The target was a putative Se/S carrier protein-like domain-containing protein from Proteinivoraceae.

Target sequence: MGIIITFHTTYDSLKGETVLINAGLEIKIRPIPRHISSDCGLGIEGKIEDKDKIIEVLEENGVEYEGIYNLER

Starting nanobody (VHH), numbered sequentially along the chain: QVQLQESGGGLVQAGGSLRLSCAASGNTFGIDDMGWYRQAPGKEREFVASIRSDGETRYADSVKGRFTISRDNAKNTVYLQMNSLKPEDTAVYYCAVRQEGPDSRFLYKLYWGQGTQVTVSS

Predicted starting complex, target first:
Amino acid sequence: MGIIITFHTTYDSLKGETVLINAGLEIKIRPIPRHISSDCGLGIEGKIEDKDKIIEVLEENGVEYEGIYNLER
Amino acid sequence: QVQLQESGGGLVQAGGSLRLSCAASGNTFGIDDMGWYRQAPGKEREFVASIRSDGETRYADSVKGRFTISRDNAKNTVYLQMNSLKPEDTAVYYCAVRQEGPDSRFLYKLYWGQGTQVTVSS
């Protein structure tokens, strides 16, 4: 089960990746699936069970994200 | 869509106090977490404080004991009382709110205010 975090800019997504890796979270940067957004862009895929920790780390480090979505199964 | 309106910034001498306010309007159903961040020139944006709808608070270590976050759920407004201000507190302060989505596909959205300048002179 996975989630994707979306961002307004590529800079924000790379900052998000850095802080999440530094926190030891299992994540990967990837293109946002078209069913979530028709716009091109990068998001961060993570595990649904890590959702609360991911949010905590992003917000504590001041990372501006747009939203968080479930990946379809 | 949520709109945020910040107020209360300004110029103050070291040791002084300011109180920031941020009112959320628009589609405010499901707002869970409200908080404050700041960004000094040439630095990364950093967390300051947050408060949940149940009143649970969190603070950055750099502001503990000096800043107090509170909220008025009826007005969808969050406040930051800043006491014992230091020149290093100089920054643009941003309000942010996290809104829970209405269904299982859309989990959260994060909204940011435009920022209010706080300048602490020595």

All structures and binding effects described here are model predictions, and experiments might show something different.

The first trial combined R58Y in CDR2 with L107T in CDR3, and predicted affinity was far lower than for the starting design, which remained the template. The variant could not be placed on the target with confidence. In the template, Arg58 formed a salt bridge with target Glu60, while Leu107 hydrogen-bonded backbone to backbone with target Ile68 and rested against Ile68, Tyr69 and Asn70, all in a strand. Tyrosine lacks the charge for that bridge, and threonine offers less nonpolar surface than leucine. Either loss could have mattered, and the trial did not separate them.

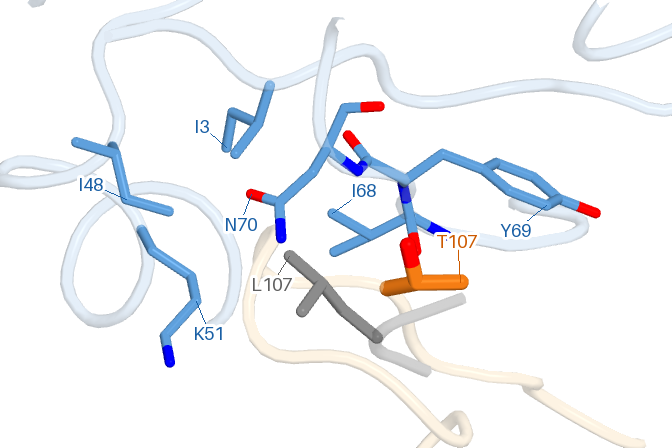
L107T with the variant laid onto the template's pose, showing the old side chain in gray, the new one in orange and target residues, including Ile68, Tyr69 and Asn70, in blue. Here and below, any dashes link polar atoms that lie close in one sampled model; a bond that most other predictions lack is treated as absent in the text.

The second trial paired R52K in CDR2 with S104E in CDR3. This variant outperformed the template in silico and replaced it. Neither arginine nor lysine at position 52 made a steady contact with the target. Ser104 had hydrogen-bonded through its backbone to target Asn70, whereas Glu104 only grazed that residue, and the binder's Arg105 also lost its backbone bond to Asn70. These contacts did not account for the gain, and neither mutation could be credited alone.

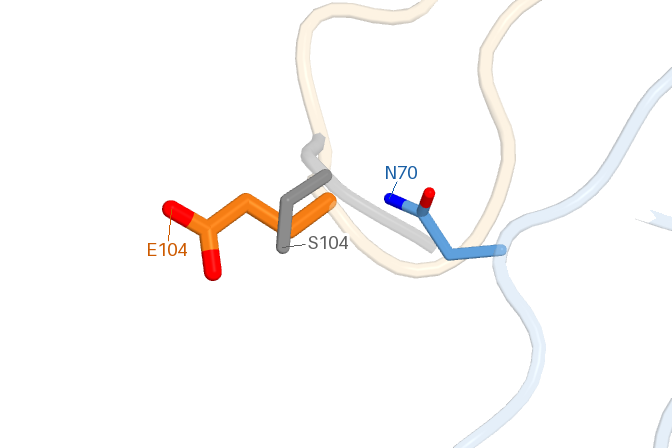
S104E beside target Asn70.

In the third trial, R58K left predicted affinity about the same and was not adopted. Arg58 made only marginal contact with target Glu60 in this template, while Lys58 lay against it and formed a salt bridge. Both side chains are long and positive, so either plausibly suited this acidic helix position, and the closer contact brought no evident advantage.

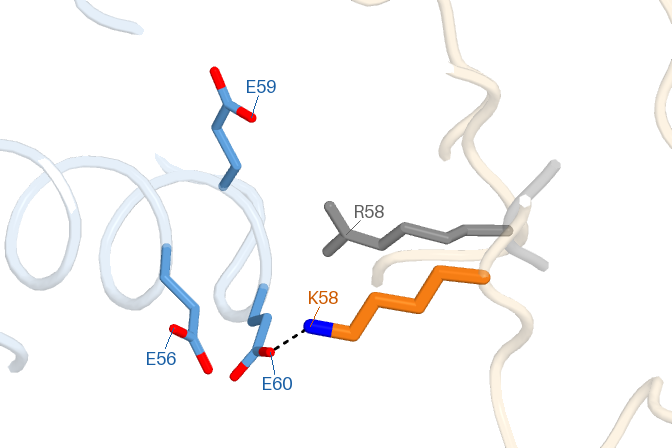
R58K near target Glu56, Glu59 and Glu60.

The fourth trial, K109F in CDR3, underperformed in silico and was set aside. Lys109 had skimmed target Glu66, Gly67 and Tyr69. The phenylalanine settled against Tyr69, and the binder's Arg105 regained its backbone bond to target Asn70. The new contacts thus did not explain the decline, although losing a positive charge near Glu66 may have outweighed them.

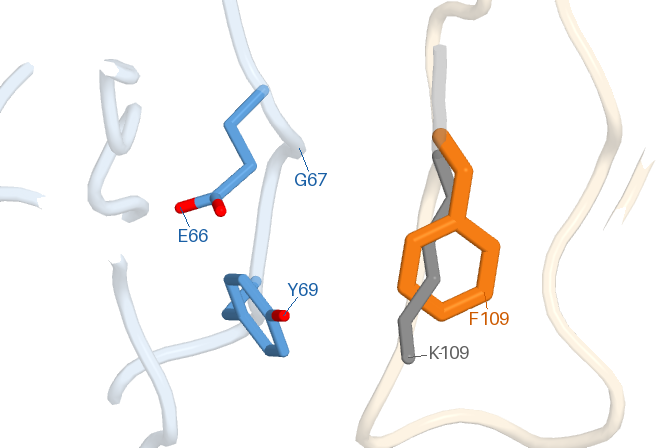
K109F with target Glu66, Gly67 and Tyr69.

The fifth trial placed K109P at the same position, and predicted affinity was far lower, leaving the template unchanged. No reliable binding pose emerged. Residue 109 lay between Tyr108 and Leu110, whose backbones bonded to target Ile68 and Glu66 respectively. Besides removing the charge, proline restricts the backbone and lacks an amide hydrogen, so it probably distorted the segment that paired with the target strand.

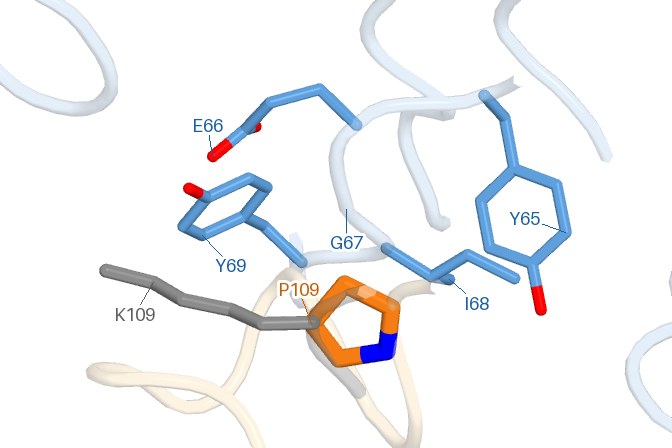
K109P, with the variant laid onto the template's pose, alongside target residues Tyr65 to Tyr69.

R105L in CDR3, the sixth trial, gave lower predicted affinity and was not kept. Arg105 had been only in light contact with target Tyr69 and Asn70. Leu105 reached His35 in a target loop and made the backbone bond with Asn70, while the binder's Lys109 came to rest on target Glu66. Added contacts again failed to explain the result. A charged, water-compatible side chain may simply have suited this position better than a hydrophobic one.

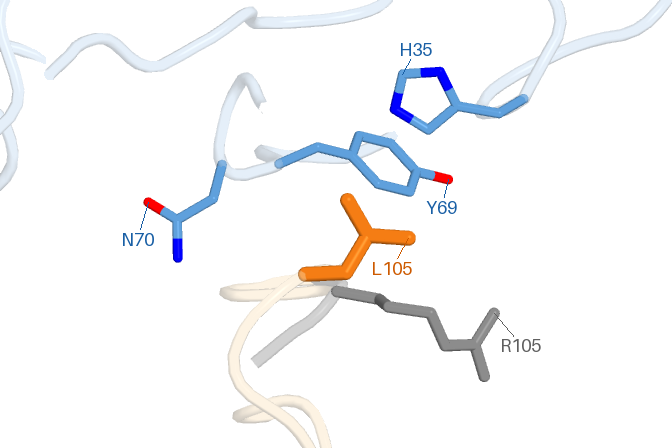
R105L with target His35, Tyr69 and Asn70.

The seventh trial introduced Y108F in CDR3, which underperformed by a wide margin in silico and was discarded. Tyr108 had bonded to the backbone of target Ile68 while its side chain lay against Lys51, Ile55 and Ile68, spanning helix and strand. With phenylalanine, the model found no convincing pose. Only the hydroxyl had been removed, which suggested that a polar tip suited this site, although no hydrogen bond from that group was identified.

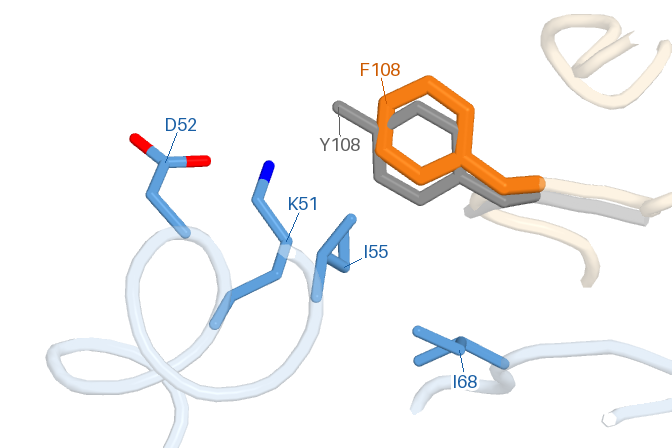
Y108F with target Lys51, Asp52, Ile55 and Ile68.

With F106L in CDR3, the eighth trial, predicted affinity was higher, and the variant became the template. Leucine lay against target Tyr69 just as phenylalanine had, so an aromatic ring appeared unnecessary. The differences arose nearby, where the binder's Glu104 now met target Arg73 in a salt bridge and Arg105 recovered its backbone bond to target Asn70. The smaller side chain may have let this part of the loop sit more comfortably. The Asn70 bond alone was an unlikely explanation, since it had also appeared in poorer variants.

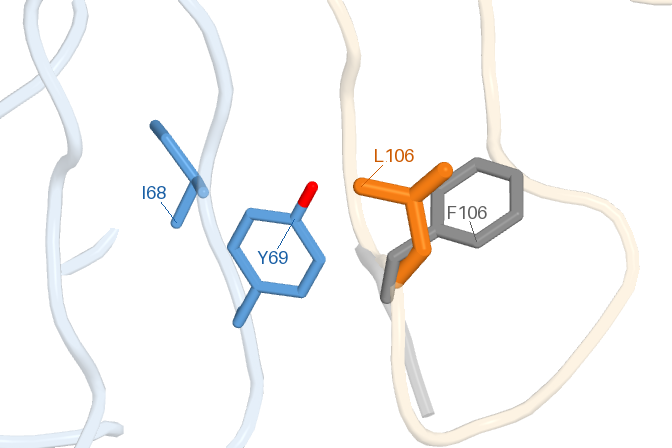
F106L beside target Ile68 and Tyr69.

The ninth trial, P102S in CDR3, performed about as well as the template in silico and was not carried forward. Neither proline nor serine engaged the target steadily. The binder's Arg105 gained contact with target His35, including a hydrogen bond to its backbone, without evident benefit. The loop apparently did not depend on the rigidity of proline here.

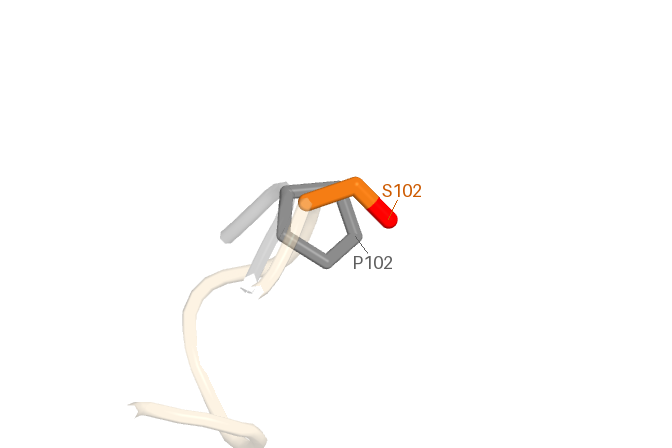
P102S, with no target residue close enough to be drawn.

Predicted affinity was far lower in the tenth trial, R98W in CDR3, and the template stood. Arg98 had lain against target Ile55 and formed a salt bridge with Glu59 on the same helix. Tryptophan instead rested on Glu59 and hydrogen-bonded to target Tyr65, while the binder's Tyr108 lost contact with target Lys51. Arginine combines an aliphatic stem with a charged tip, matching the neighbouring nonpolar and acidic residues. The bulky neutral ring could not reproduce that match and may also have disturbed Tyr108.

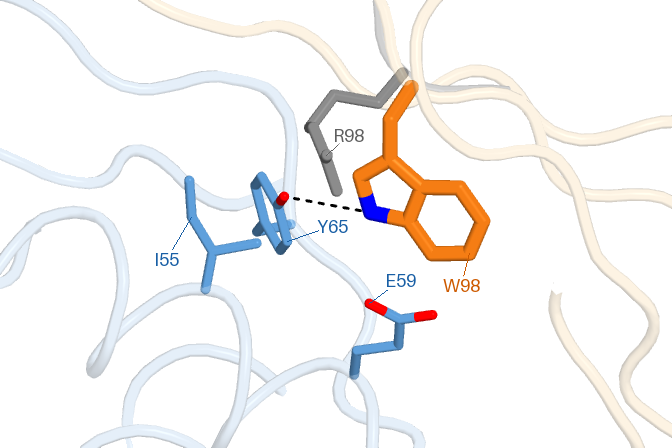
R98W with target Ile55, Glu59 and Tyr65.

R98F, in the eleventh trial, also underperformed heavily in silico and was dropped. In place of the arginine's contacts with target Ile55 and Glu59, there was no dependable pose at all. The poor showing of both aromatic replacements supported the inference that this site called for a positive charge, a flexible side chain, or both.

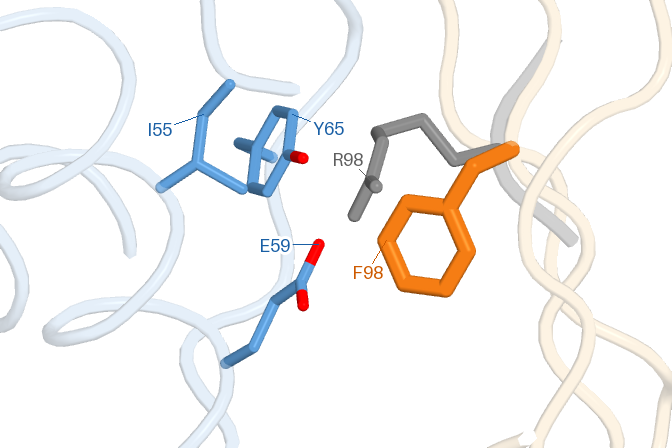
R98F with target Ile55, Glu59 and Tyr65.

The twelfth trial repeated Y108F, now on the template containing Leu106. Predicted affinity was lower, and tyrosine was retained. This time a pose was obtained, in which Phe108 kept the backbone bond to target Ile68 and the contacts with Lys51 and Ile55 but no longer packed against Ile68. The hydroxyl may therefore have helped to seat the ring between helix and strand. The penalty varied with the background, but tyrosine was favored in both.

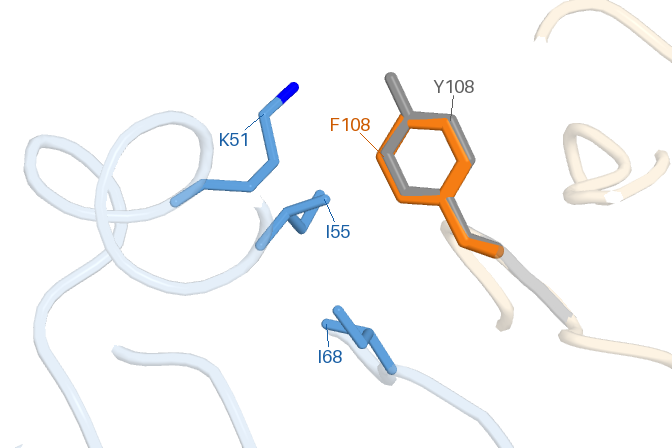
Y108F with target Lys51, Ile55 and Ile68.

In the thirteenth trial, L107G together with Y108F gave far lower predicted affinity, and neither was kept. The variant's position on the target was uncertain, whereas both original residues had bonded to the backbone of target Ile68. Because Y108F alone had been less damaging on this template, the additional loss pointed to L107G. Glycine removed the side chain that had covered target Ile68, Tyr69 and Asn70, and probably loosened the paired backbone as well.

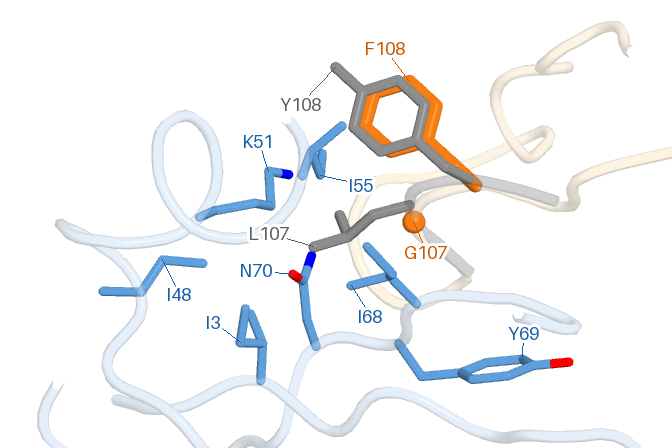
L107G and Y108F with target residues including Lys51, Ile55, Ile68, Tyr69 and Asn70.

The fourteenth trial made D33P in CDR1, and the variant outperformed the template in silico, taking its place. Asp33 had sat close to target Glu59, bringing like charges together, whereas Pro33 had no steady target contact. Relief of this repulsion was the likeliest reason for the gain. No other residue was tried here, so any particular benefit of proline remained unknown.

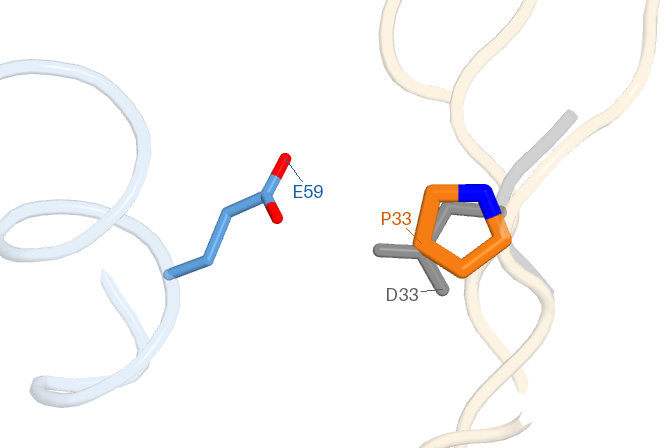
D33P near target Glu59.

L110G in CDR3, the fifteenth trial, raised predicted affinity and was taken into the template. Leu110 had leaned on target Tyr65 and bonded to the backbone of Glu66. Glycine gave up the side-chain contact but preserved the bond. The contacts offered no direct explanation for the gain, though less bulk or greater backbone freedom may have eased pairing at this end of the target strand.

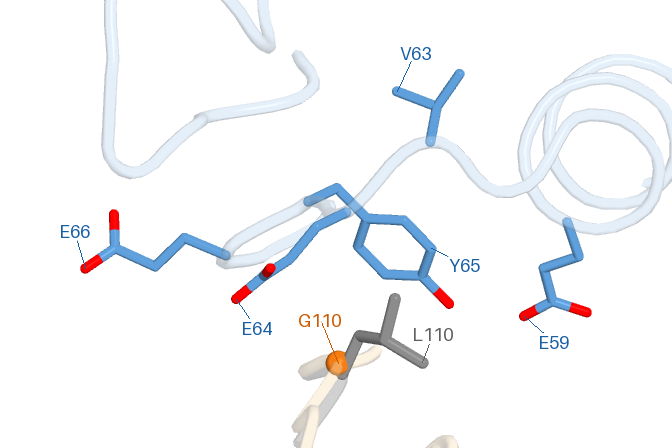
L110G with target Glu59 and residues Val63 to Glu66.

The sixteenth trial joined L107I and K109N in CDR3, and this variant underperformed in silico, so the template was kept. Ile107 preserved the leucine's contacts with target Ile68, Tyr69 and Asn70 and also reached Lys51, which the binder's Tyr108 ceased to touch. Asn109, like the lysine before it, only brushed target Tyr65, Glu66 and Gly67. The branched isoleucine may have shifted Tyr108, or the lost charge near Glu66 may have mattered, but the effects could not be separated.

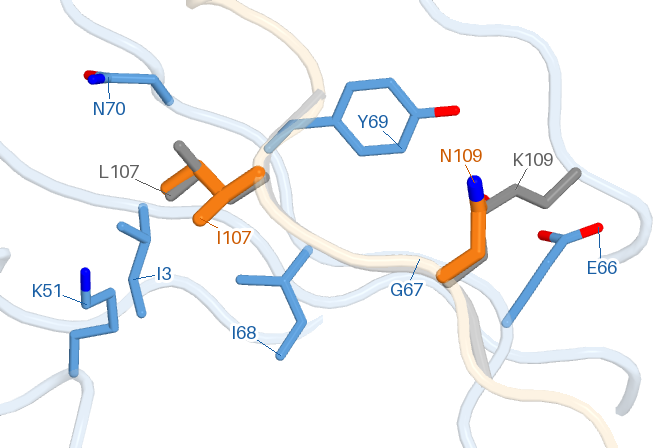
L107I and K109N with target residues including Lys51, Glu66, Ile68, Tyr69 and Asn70.

The best design overall was the template produced by the fifteenth trial, carrying D33P, R52K, S104E, F106L and L110G. Its predicted affinity was far higher than that of the starting nanobody, and its interface was modelled with confidence.

Final sequence: QVQLQESGGGLVQAGGSLRLSCAASGNTFGIDPMGWYRQAPGKEREFVASIKSDGETRYADSVKGRFTISRDNAKNTVYLQMNSLKPEDTAVYYCAVRQEGPDERLLYKGYWGQGTQVTVSS

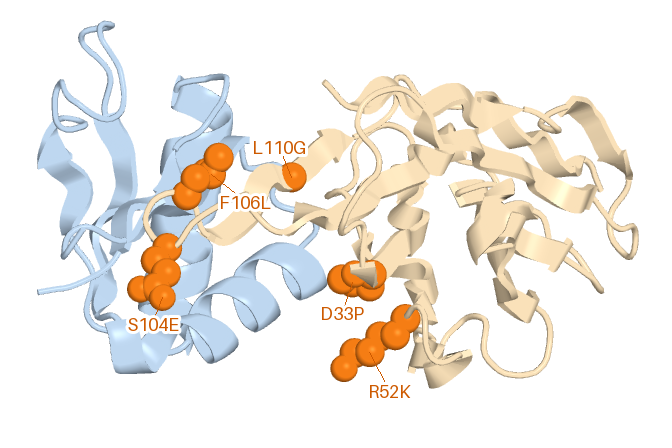
The final complex, with the target in pale blue, the binder in pale orange and the side chains that differ from the start as orange spheres.

Taken together, the predictions favored a CDR3 that paired with the target strand, with binder residues 104 and 105 bonding through their backbones to Asn70, residues 107 and 108 to Ile68, and residue 110 to Glu66. Along this segment they favored leucine at 106 and 107 for nonpolar packing, tyrosine at 108 to span target Lys51, Ile55 and Ile68, and glycine over leucine at 110. Charged side chains complemented the surrounding surface: Arg98 met target Glu59, arginine or lysine at 58 met Glu60, and Glu104 met Arg73. Arg105 and Lys109 also fared better than their neutral replacements. In the framework, which was not varied, Glu44 and Arg45 formed salt bridges with target Lys15 and Glu64, while Tyr37, Phe47 and Trp112 covered the end of the Glu59 helix and the following loop. The predictions disfavored an acidic residue at binder position 33, aromatic rings at 98, removal of the side chain at 107 or the hydroxyl at 108, and proline at 109 within the paired segment.